Researcher: What is the target, and where does the binder sit?

Modeller: It is a thioredoxin family protein from Actinomycetes, possibly a single domain of it. The site is mostly loops, bordered by helices and a strand. Every structure and binding outcome here is computed rather than measured.

Researcher: The target sequence is: MTRQRRQIILLTQADCALCDHAKRVLVRVAADHPLAVEEIGLDTPAGRDLAVRHGVLFAPGVLLDGTPFGYGRLSEKKLRKALTRHAPPRTHE

The starting binder, a 67-residue minibinder, is: DHDDTIKNIIATLKNVAGKANGDFLRKARSKFKEYLRDNGLAPDSSKLVKKAFKFIDKLLKEWEASQ

Here is the predicted structure of the unmutated complex.
Amino acid sequence: MTRQRRQIILLTQADCALCDHAKRVLVRVAADHPLAVEEIGLDTPAGRDLAVRHGVLFAPGVLLDGTPFGYGRLSEKKLRKALTRHAPPRTHE
Amino acid sequence: DHDDTIKNIIATLKNVAGKANGDFLRKARSKFKEYLRDNGLAPDSSKLVKKAFKFIDKLLKEWEASQ
């Protein structure tokens, strides 16, 4: 039980089937990886600011540990791969 | 099909229109072109594609006029 909880911000909008898909993916992935998921609507000032700042061009947007992961259709495979990676080794070698 | 993705793009742009700046809108236009190319769609391939470009260009004109 020493895995560090990863932070997900999910940027969503109304009437968004891809957002519903992303929520289902996140539920499945959370069963295997400790996640803290916060949903923020694109119709809110915070959601708009995050979308503009991180170049989220259409819902849903996904931020992983404060950095843009992707937008549009969320790939479960891609997300699981990113969550199993450790911080990269130092590059001066 | 691609129509749902394009409708979703238009809806997102409507949500962020009041906060979007020229840089974001130019990126949105560029990424939409990338999406079409990656999926084998021409920029004038449907009424919905043309509507999306017209909407992005309208927002860019409005932003530029407000500067």

How do they meet?

Modeller: The binder's first helix lies along target Gln13, Leu42, Arg48 and Phe58, while its second covers target Val52 and Gly55 to Leu57. In each step, the changed residues are the binder's and those they touch are the target's.

Researcher: Does aspartate in place of Lys27, with glutamate in place of Phe55, make the binder stick better? Lys27 grazes Leu57, and Phe55 has no lasting contact.

Modeller: Yes, predicted binding improves, and this becomes the running best. Neither new residue holds a target contact. Binder Lys31 now reaches target Tyr71, but the contacts don't clearly explain the gain.

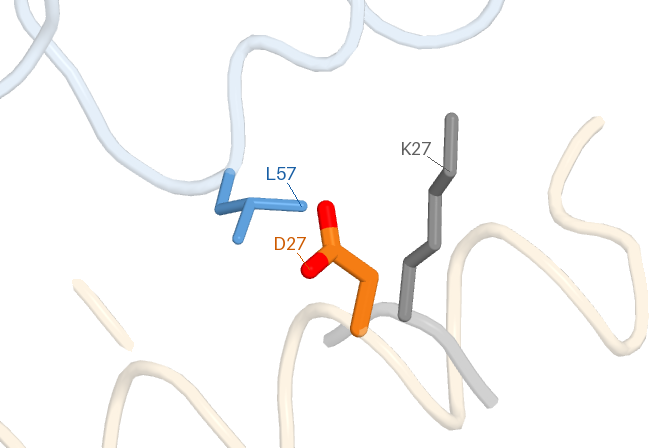
Aspartate in place of Lys27 near target Leu57, with old side chains gray, new ones orange and target residues blue. In every panel, a dashed line is a polar contact in that particular model; the text goes by what most predictions agree on, which may be fewer bonds.

Researcher: Following aspartate in place of Asn8, valine in place of Asn15 and aspartate in place of Lys31, how does it compare? Both asparagines hydrogen-bond to Gln13, Asn15 also touches Leu42, and Lys31 lies against Leu57 and Tyr71.

Modeller: It is predicted to bind far worse, with no reliable placement. Disturbed hydrogen bonds or a charge beside Leu57 could be responsible.

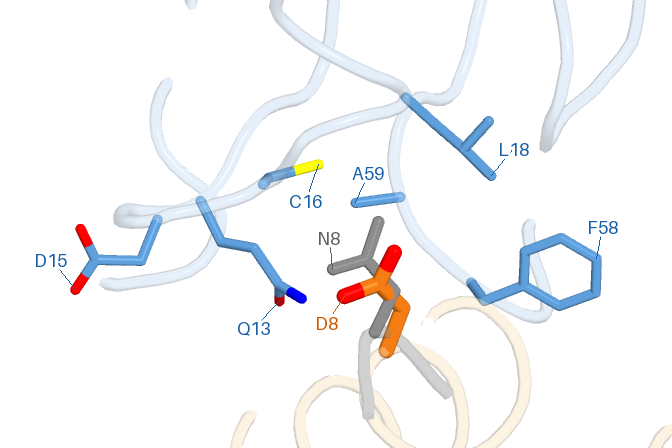
Aspartate in place of Asn8, near target Gln13, Phe58 and Ala59.

Researcher: What's the verdict on leucine in place of Lys19, methionine in place of Ala20 and isoleucine in place of Phe24? Lys19 touches Arg48 and forms a salt bridge with Asp49, Ala20 brushes Val52, and Phe24 covers Val52 and Gly55.

Modeller: Unfavourable, with much weaker predicted binding. No convincing complex emerges. Losing the flat ring or the salt bridge may matter, but the changes can't be separated.

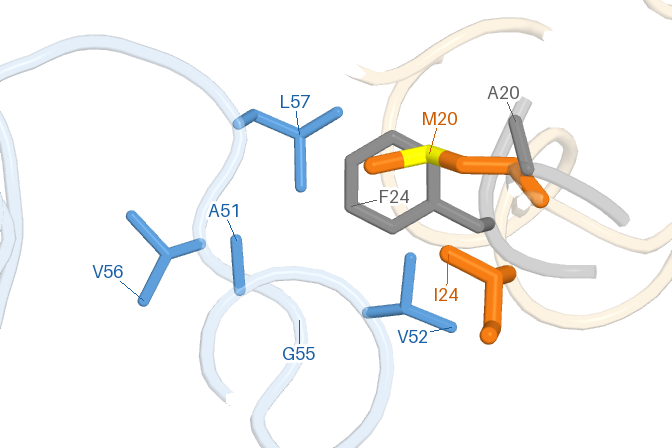
Isoleucine in place of Phe24 and methionine in place of Ala20, near target Val52 and Leu57.

Researcher: Does binding survive valine in place of Ile9, aspartate in place of Gly18 and threonine in place of Ala28? Ile9 rests on Phe58, Gly18 has no stable partner, and Ala28 skims Leu57.

Modeller: Yes, it is predicted to improve, and all three are carried forward. Val9 and Thr28 keep the old contacts, while Asp18 forms a salt bridge with Arg48. Binder Asp4 and Asp27 gain target Leu18 and Leu57 respectively, and binder Lys31 leaves Tyr71. The charge pairing plausibly helps, though it isn't isolated.

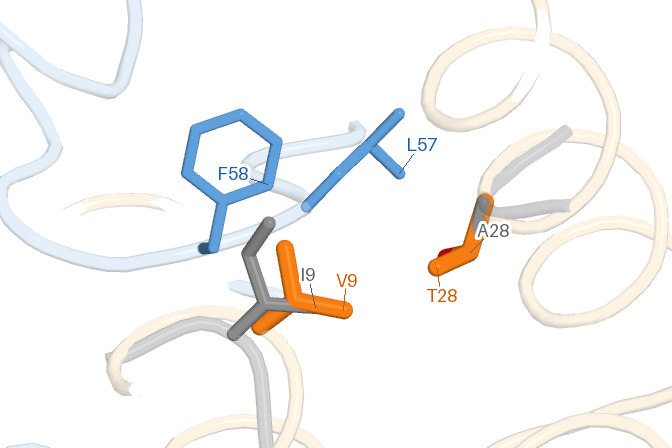
Valine in place of Ile9 and threonine in place of Ala28, by target Leu57 and Phe58.

Researcher: Do isoleucine in place of Val9, leucine in place of Val16 and arginine in place of Asp27 tighten binding? The old residues touch Phe58, Arg48 and Leu57, respectively.

Modeller: No, predicted binding worsens. Those contacts persist and Leu16 adds Ala51, but binder Asp4 loses target Leu18. The bulkier side chains may nudge the helix aside.

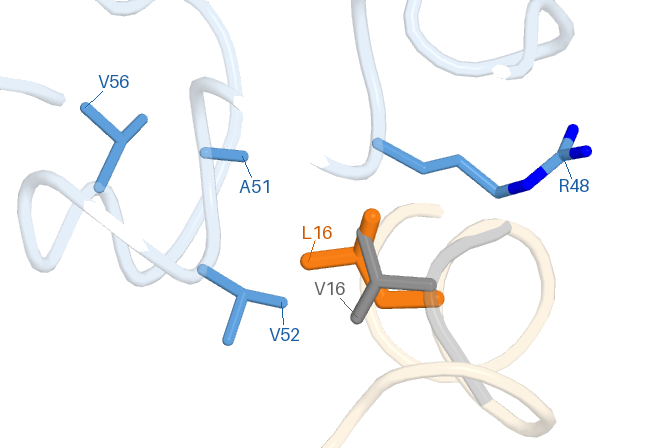
Leucine in place of Val16, by target Arg48, Ala51 and Val52.

Researcher: How does the running best compare with tyrosine in place of Asp1, glutamine in place of Ala11 and tryptophan in place of Lys19? Asp1 has no regular contact, Ala11 brushes Gln13, and Lys19 grazes Arg48 and Val52.

Modeller: The variant is expected to bind far worse and finds no dependable position. Tryptophan might crowd the target helix, though the cause is unresolved.

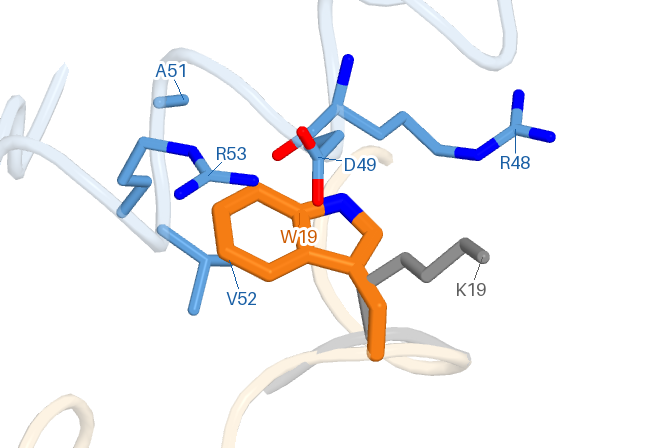
Tryptophan in place of Lys19, overlaid on the earlier pose near target Arg48 and Val52.

Researcher: What's the call on serine in place of Thr5 and isoleucine in place of Val16? Thr5 meets Phe58, and Val16 meets Arg48.

Modeller: Strongly unfavourable in the prediction. Both contacts remain and Ile16 adds Val52. Despite some gains elsewhere, binder Phe24 loses Val56 and Leu57, and Asp27 loses Leu57, suggesting that the second helix sits less well.

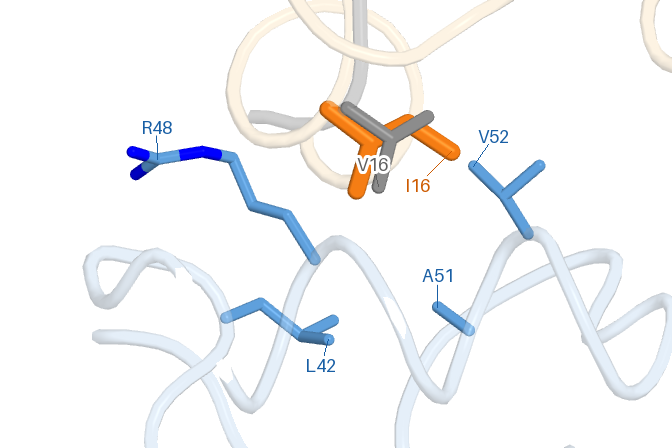
Isoleucine in place of Val16, by target Arg48 and Val52.

Researcher: Does binding stay intact with glutamine in place of Asp1, which has no firm contact, and lysine in place of Val16, which leans on Arg48?

Modeller: No, modelled binding weakens greatly, and the placement is uncertain. A long, positively charged side chain probably fits poorly beside arginine.

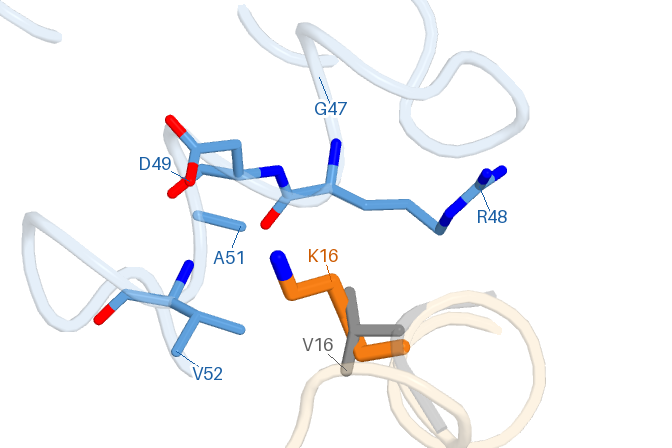
Lysine in place of Val16, overlaid on the earlier pose near target Arg48.

Researcher: Do methionine in place of Asn15, arginine in place of Phe24 and isoleucine in place of Lys31 help it stick? Asn15 engages Gln13 and Leu42, Phe24 spans Val52 and Gly55 to Leu57, and Lys31 touches Leu57.

Modeller: No, predicted binding is far worse, without a trustworthy pose. Putting a charge on that hydrophobic patch is one likely problem.

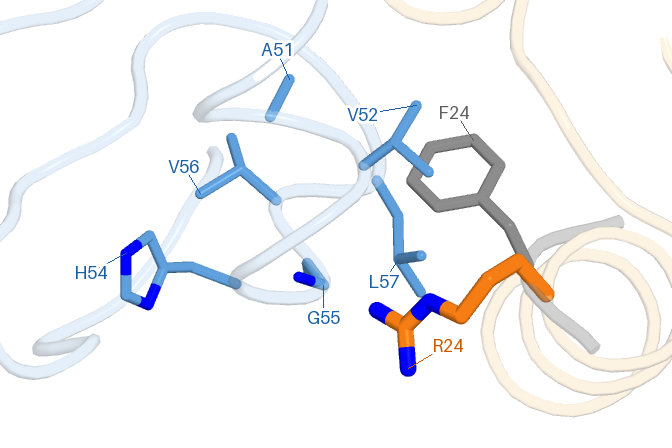
Arginine in place of Phe24, overlaid on the earlier pose near target Val52, Val56 and Leu57.

Researcher: After glutamate in place of Asn15, leucine in place of Asp18 and methionine in place of Phe24, where does it stand? Asn15 and Phe24 have those same partners, and Asp18 pairs with Arg48.

Modeller: Far below the running best in predicted binding, with no settled pose. Leucine cannot form the salt bridge, and flexible methionine may be a poor substitute for a ring.

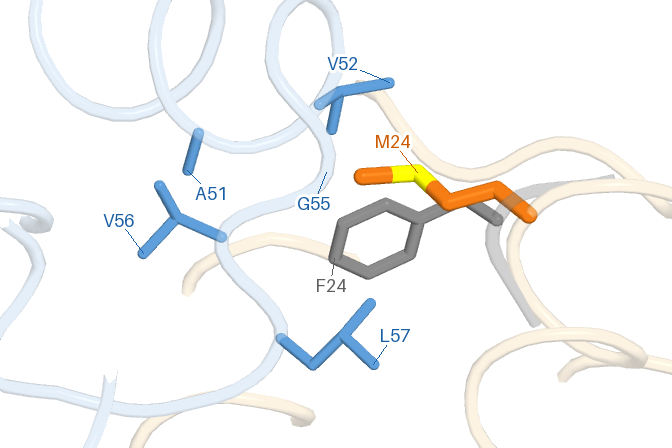
Methionine in place of Phe24, overlaid on the earlier pose near target Val52, Val56 and Leu57.

Researcher: What's the verdict on glutamine in place of Thr12 and isoleucine in place of Val16? Thr12 hydrogen-bonds to Gln13 and the Ala59 backbone and touches Phe58; Val16 contacts Arg48.

Modeller: Unfavourable: computed binding falls sharply, and no clear pose forms. Glutamine may be too long for threonine's hydrogen bonds, but Ile16 also featured in an earlier large loss.

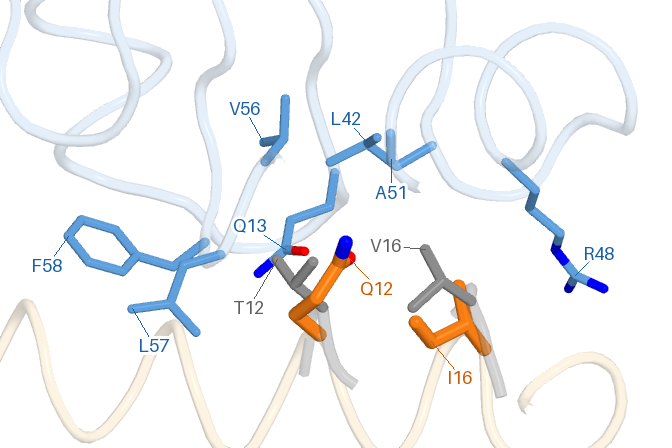
Glutamine in place of Thr12 and isoleucine in place of Val16, near target Gln13, Arg48 and Phe58.

Researcher: Does binding withstand serine in place of Val9, which sits against Phe58?

Modeller: No, it is predicted to weaken greatly. Ser9 still touches Phe58, but binder Asp4 loses Leu18, Asn8 loses a hydrogen bond to Gln13, and Phe24 loses Val56. A small polar residue probably covers the ring too poorly to steady the helix.

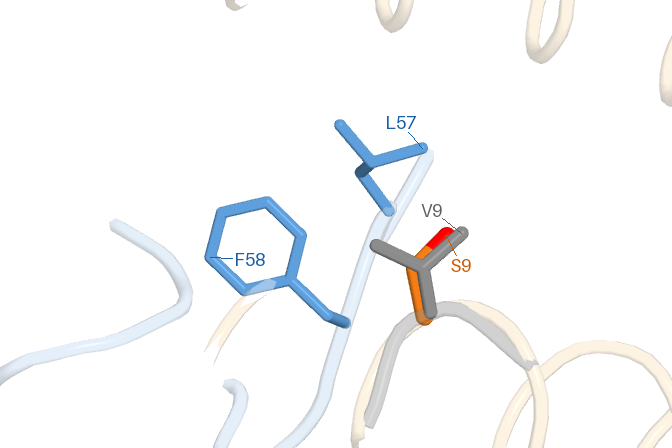
Serine in place of Val9, by target Leu57 and Phe58.

Researcher: Do alanine in place of Val16 and alanine in place of Thr28 strengthen binding? Val16 rests on Arg48, and Thr28 just reaches Leu57.

Modeller: No, expected binding is much worse. Ala16 holds no contact, and Ala28 only brushes Leu57 and Tyr71. The three contacts lost in the previous step go here too, so the binder may be shifting.

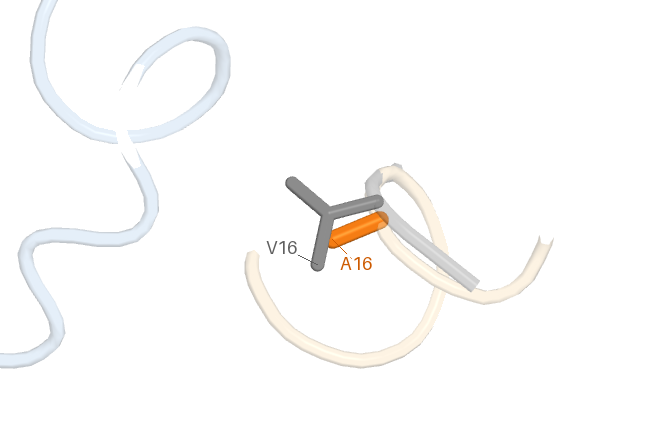
Alanine in place of Val16, with the old binder overlaid on the new pose and no target residue drawn.

Researcher: Following glutamine in place of Asn15, glutamate in place of Lys19 and serine in place of Asp27, how does it compare? Asn15 engages Gln13 and Leu42, Lys19 skims Arg48 and Val52, and Asp27 touches Leu57.

Modeller: It is predicted to bind comparably, so the running best stays. Gln15 keeps Leu42 but loses the hydrogen bond, and Ser27 keeps Leu57. Glu19 takes over the Arg48 salt bridge from Asp18, apparently an even trade.

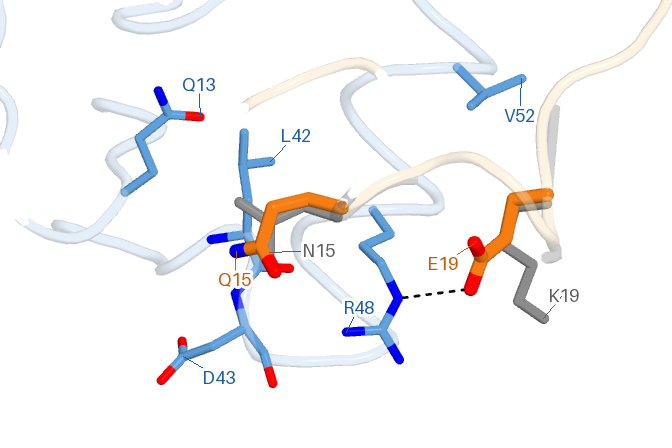
Glutamine in place of Asn15 and glutamate in place of Lys19, by target Gln13, Leu42 and Arg48.

Researcher: What's the call on glycine in place of Asp4, tryptophan in place of Asp18 and tyrosine in place of Thr28? They currently touch target Leu18, pair with Arg48 and graze Leu57, respectively.

Modeller: Unfavourable, with far weaker modelled binding. Gly4 loses its contact, Trp18 lies on Arg48 without a salt bridge, and Tyr28 hydrogen-bonds to the Leu57 backbone. Binder Phe24 loses Gly55 and Val56, so the added bulk may displace it.

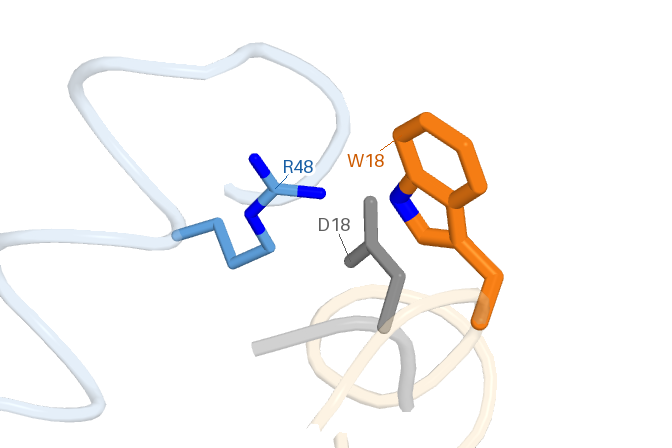
Tryptophan in place of Asp18, by target Arg48.

Researcher: Does binding survive leucine in place of Thr5, which contacts Phe58?

Modeller: No, predicted binding weakens. Leu5 keeps Phe58 and adds target Leu18, so the contacts don't explain the loss.

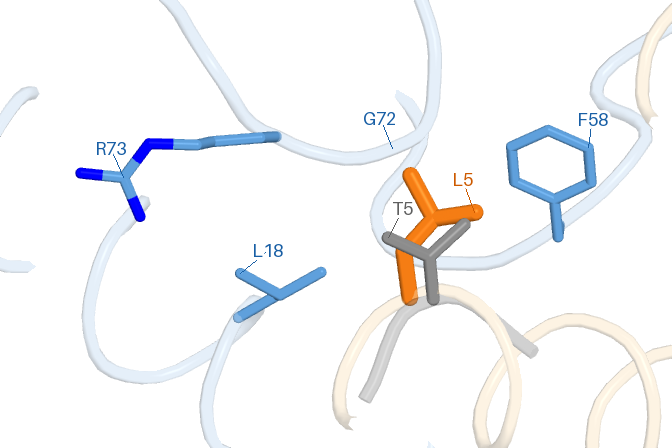
Leucine in place of Thr5, by target Leu18 and Phe58.

Researcher: Does valine in place of Lys31, which lies along Leu57, make it stick better?

Modeller: Yes, predicted binding improves, giving a new running best. Val31 touches both Leu57 and Tyr71. A compact nonpolar side chain probably suits this hydrophobic surface better than charged lysine.

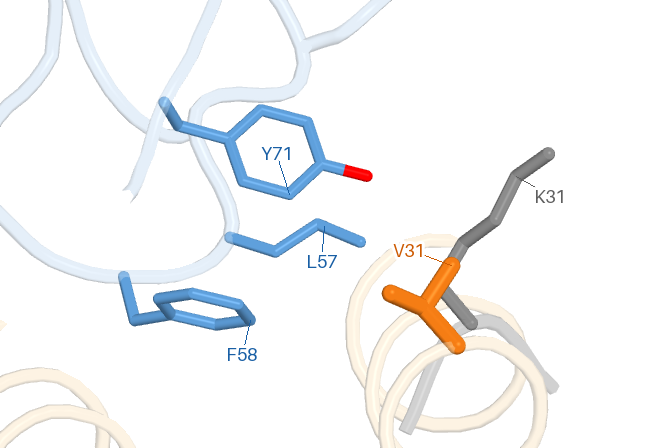
Valine in place of Lys31, by target Leu57, Phe58 and Tyr71.

Researcher: With arginine in place of Val16 and isoleucine in place of Val31, how does it compare? Val16 touches Arg48, and Val31 touches Leu57 and Tyr71.

Modeller: It is predicted to bind far worse, with no credible pose. Arg16 could crowd and repel Arg48, so isoleucine's own effect is unclear.

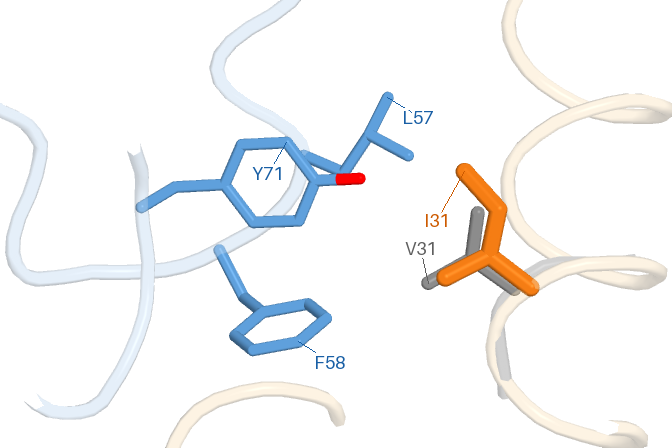
Isoleucine in place of Val31, overlaid on the earlier pose near target Leu57 and Tyr71.

Researcher: What's the verdict on alanine in place of Val16 alone, where valine meets Arg48?

Modeller: Unfavourable: predicted binding drops steeply, and no reliable complex forms. Since larger replacements also accompanied losses, this spot seems to need valine's size and shape.

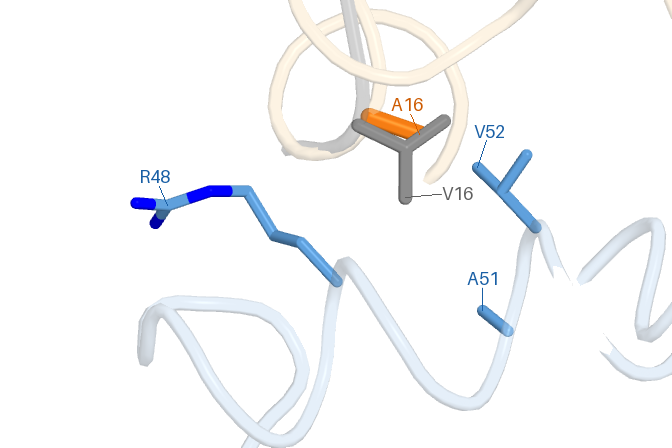
Alanine in place of Val16, overlaid on the earlier pose near target Arg48, Ala51 and Val52.

Researcher: Which design comes out best overall?

Modeller: The one carrying Val9, Asp18, Asp27, Thr28, Val31 and Glu55. It is predicted to bind far better than the start, with a confidently modelled interface.

Its sequence is: DHDDTIKNVIATLKNVADKANGDFLRDTRSVFKEYLRDNGLAPDSSKLVKKAFKEIDKLLKEWEASQ

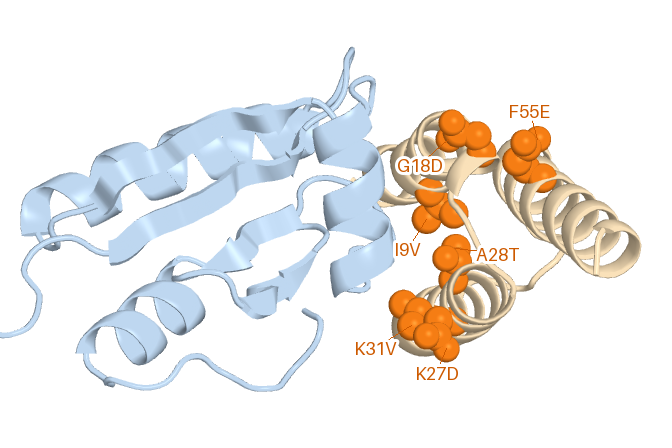
The final complex, target pale blue and binder pale orange, with side chains that differ from the start as orange spheres.

Researcher: What does this target want from a binder?

Modeller: The predictions favour compact nonpolar side chains at binder positions 9, 16 and 31: valines against target Phe58, Arg48 and the Leu57 and Tyr71 pair, respectively. Single changes support each, and threonine over leucine at position 5.

With less certainty, because the changes came in groups, they favour binder Asn8 and Thr12 hydrogen-bonding to target Gln13 and the Ala59 backbone, binder Phe24 covering target Val52, Val56 and Leu57, and an acid at binder position 18 or 19 facing Arg48.

They argue against serine at position 9, shrinking, enlarging or charging position 16, and giving up the ring at position 24. Bulk added just to reach more of the target is also best avoided, since extra contacts repeatedly come with weaker predicted binding.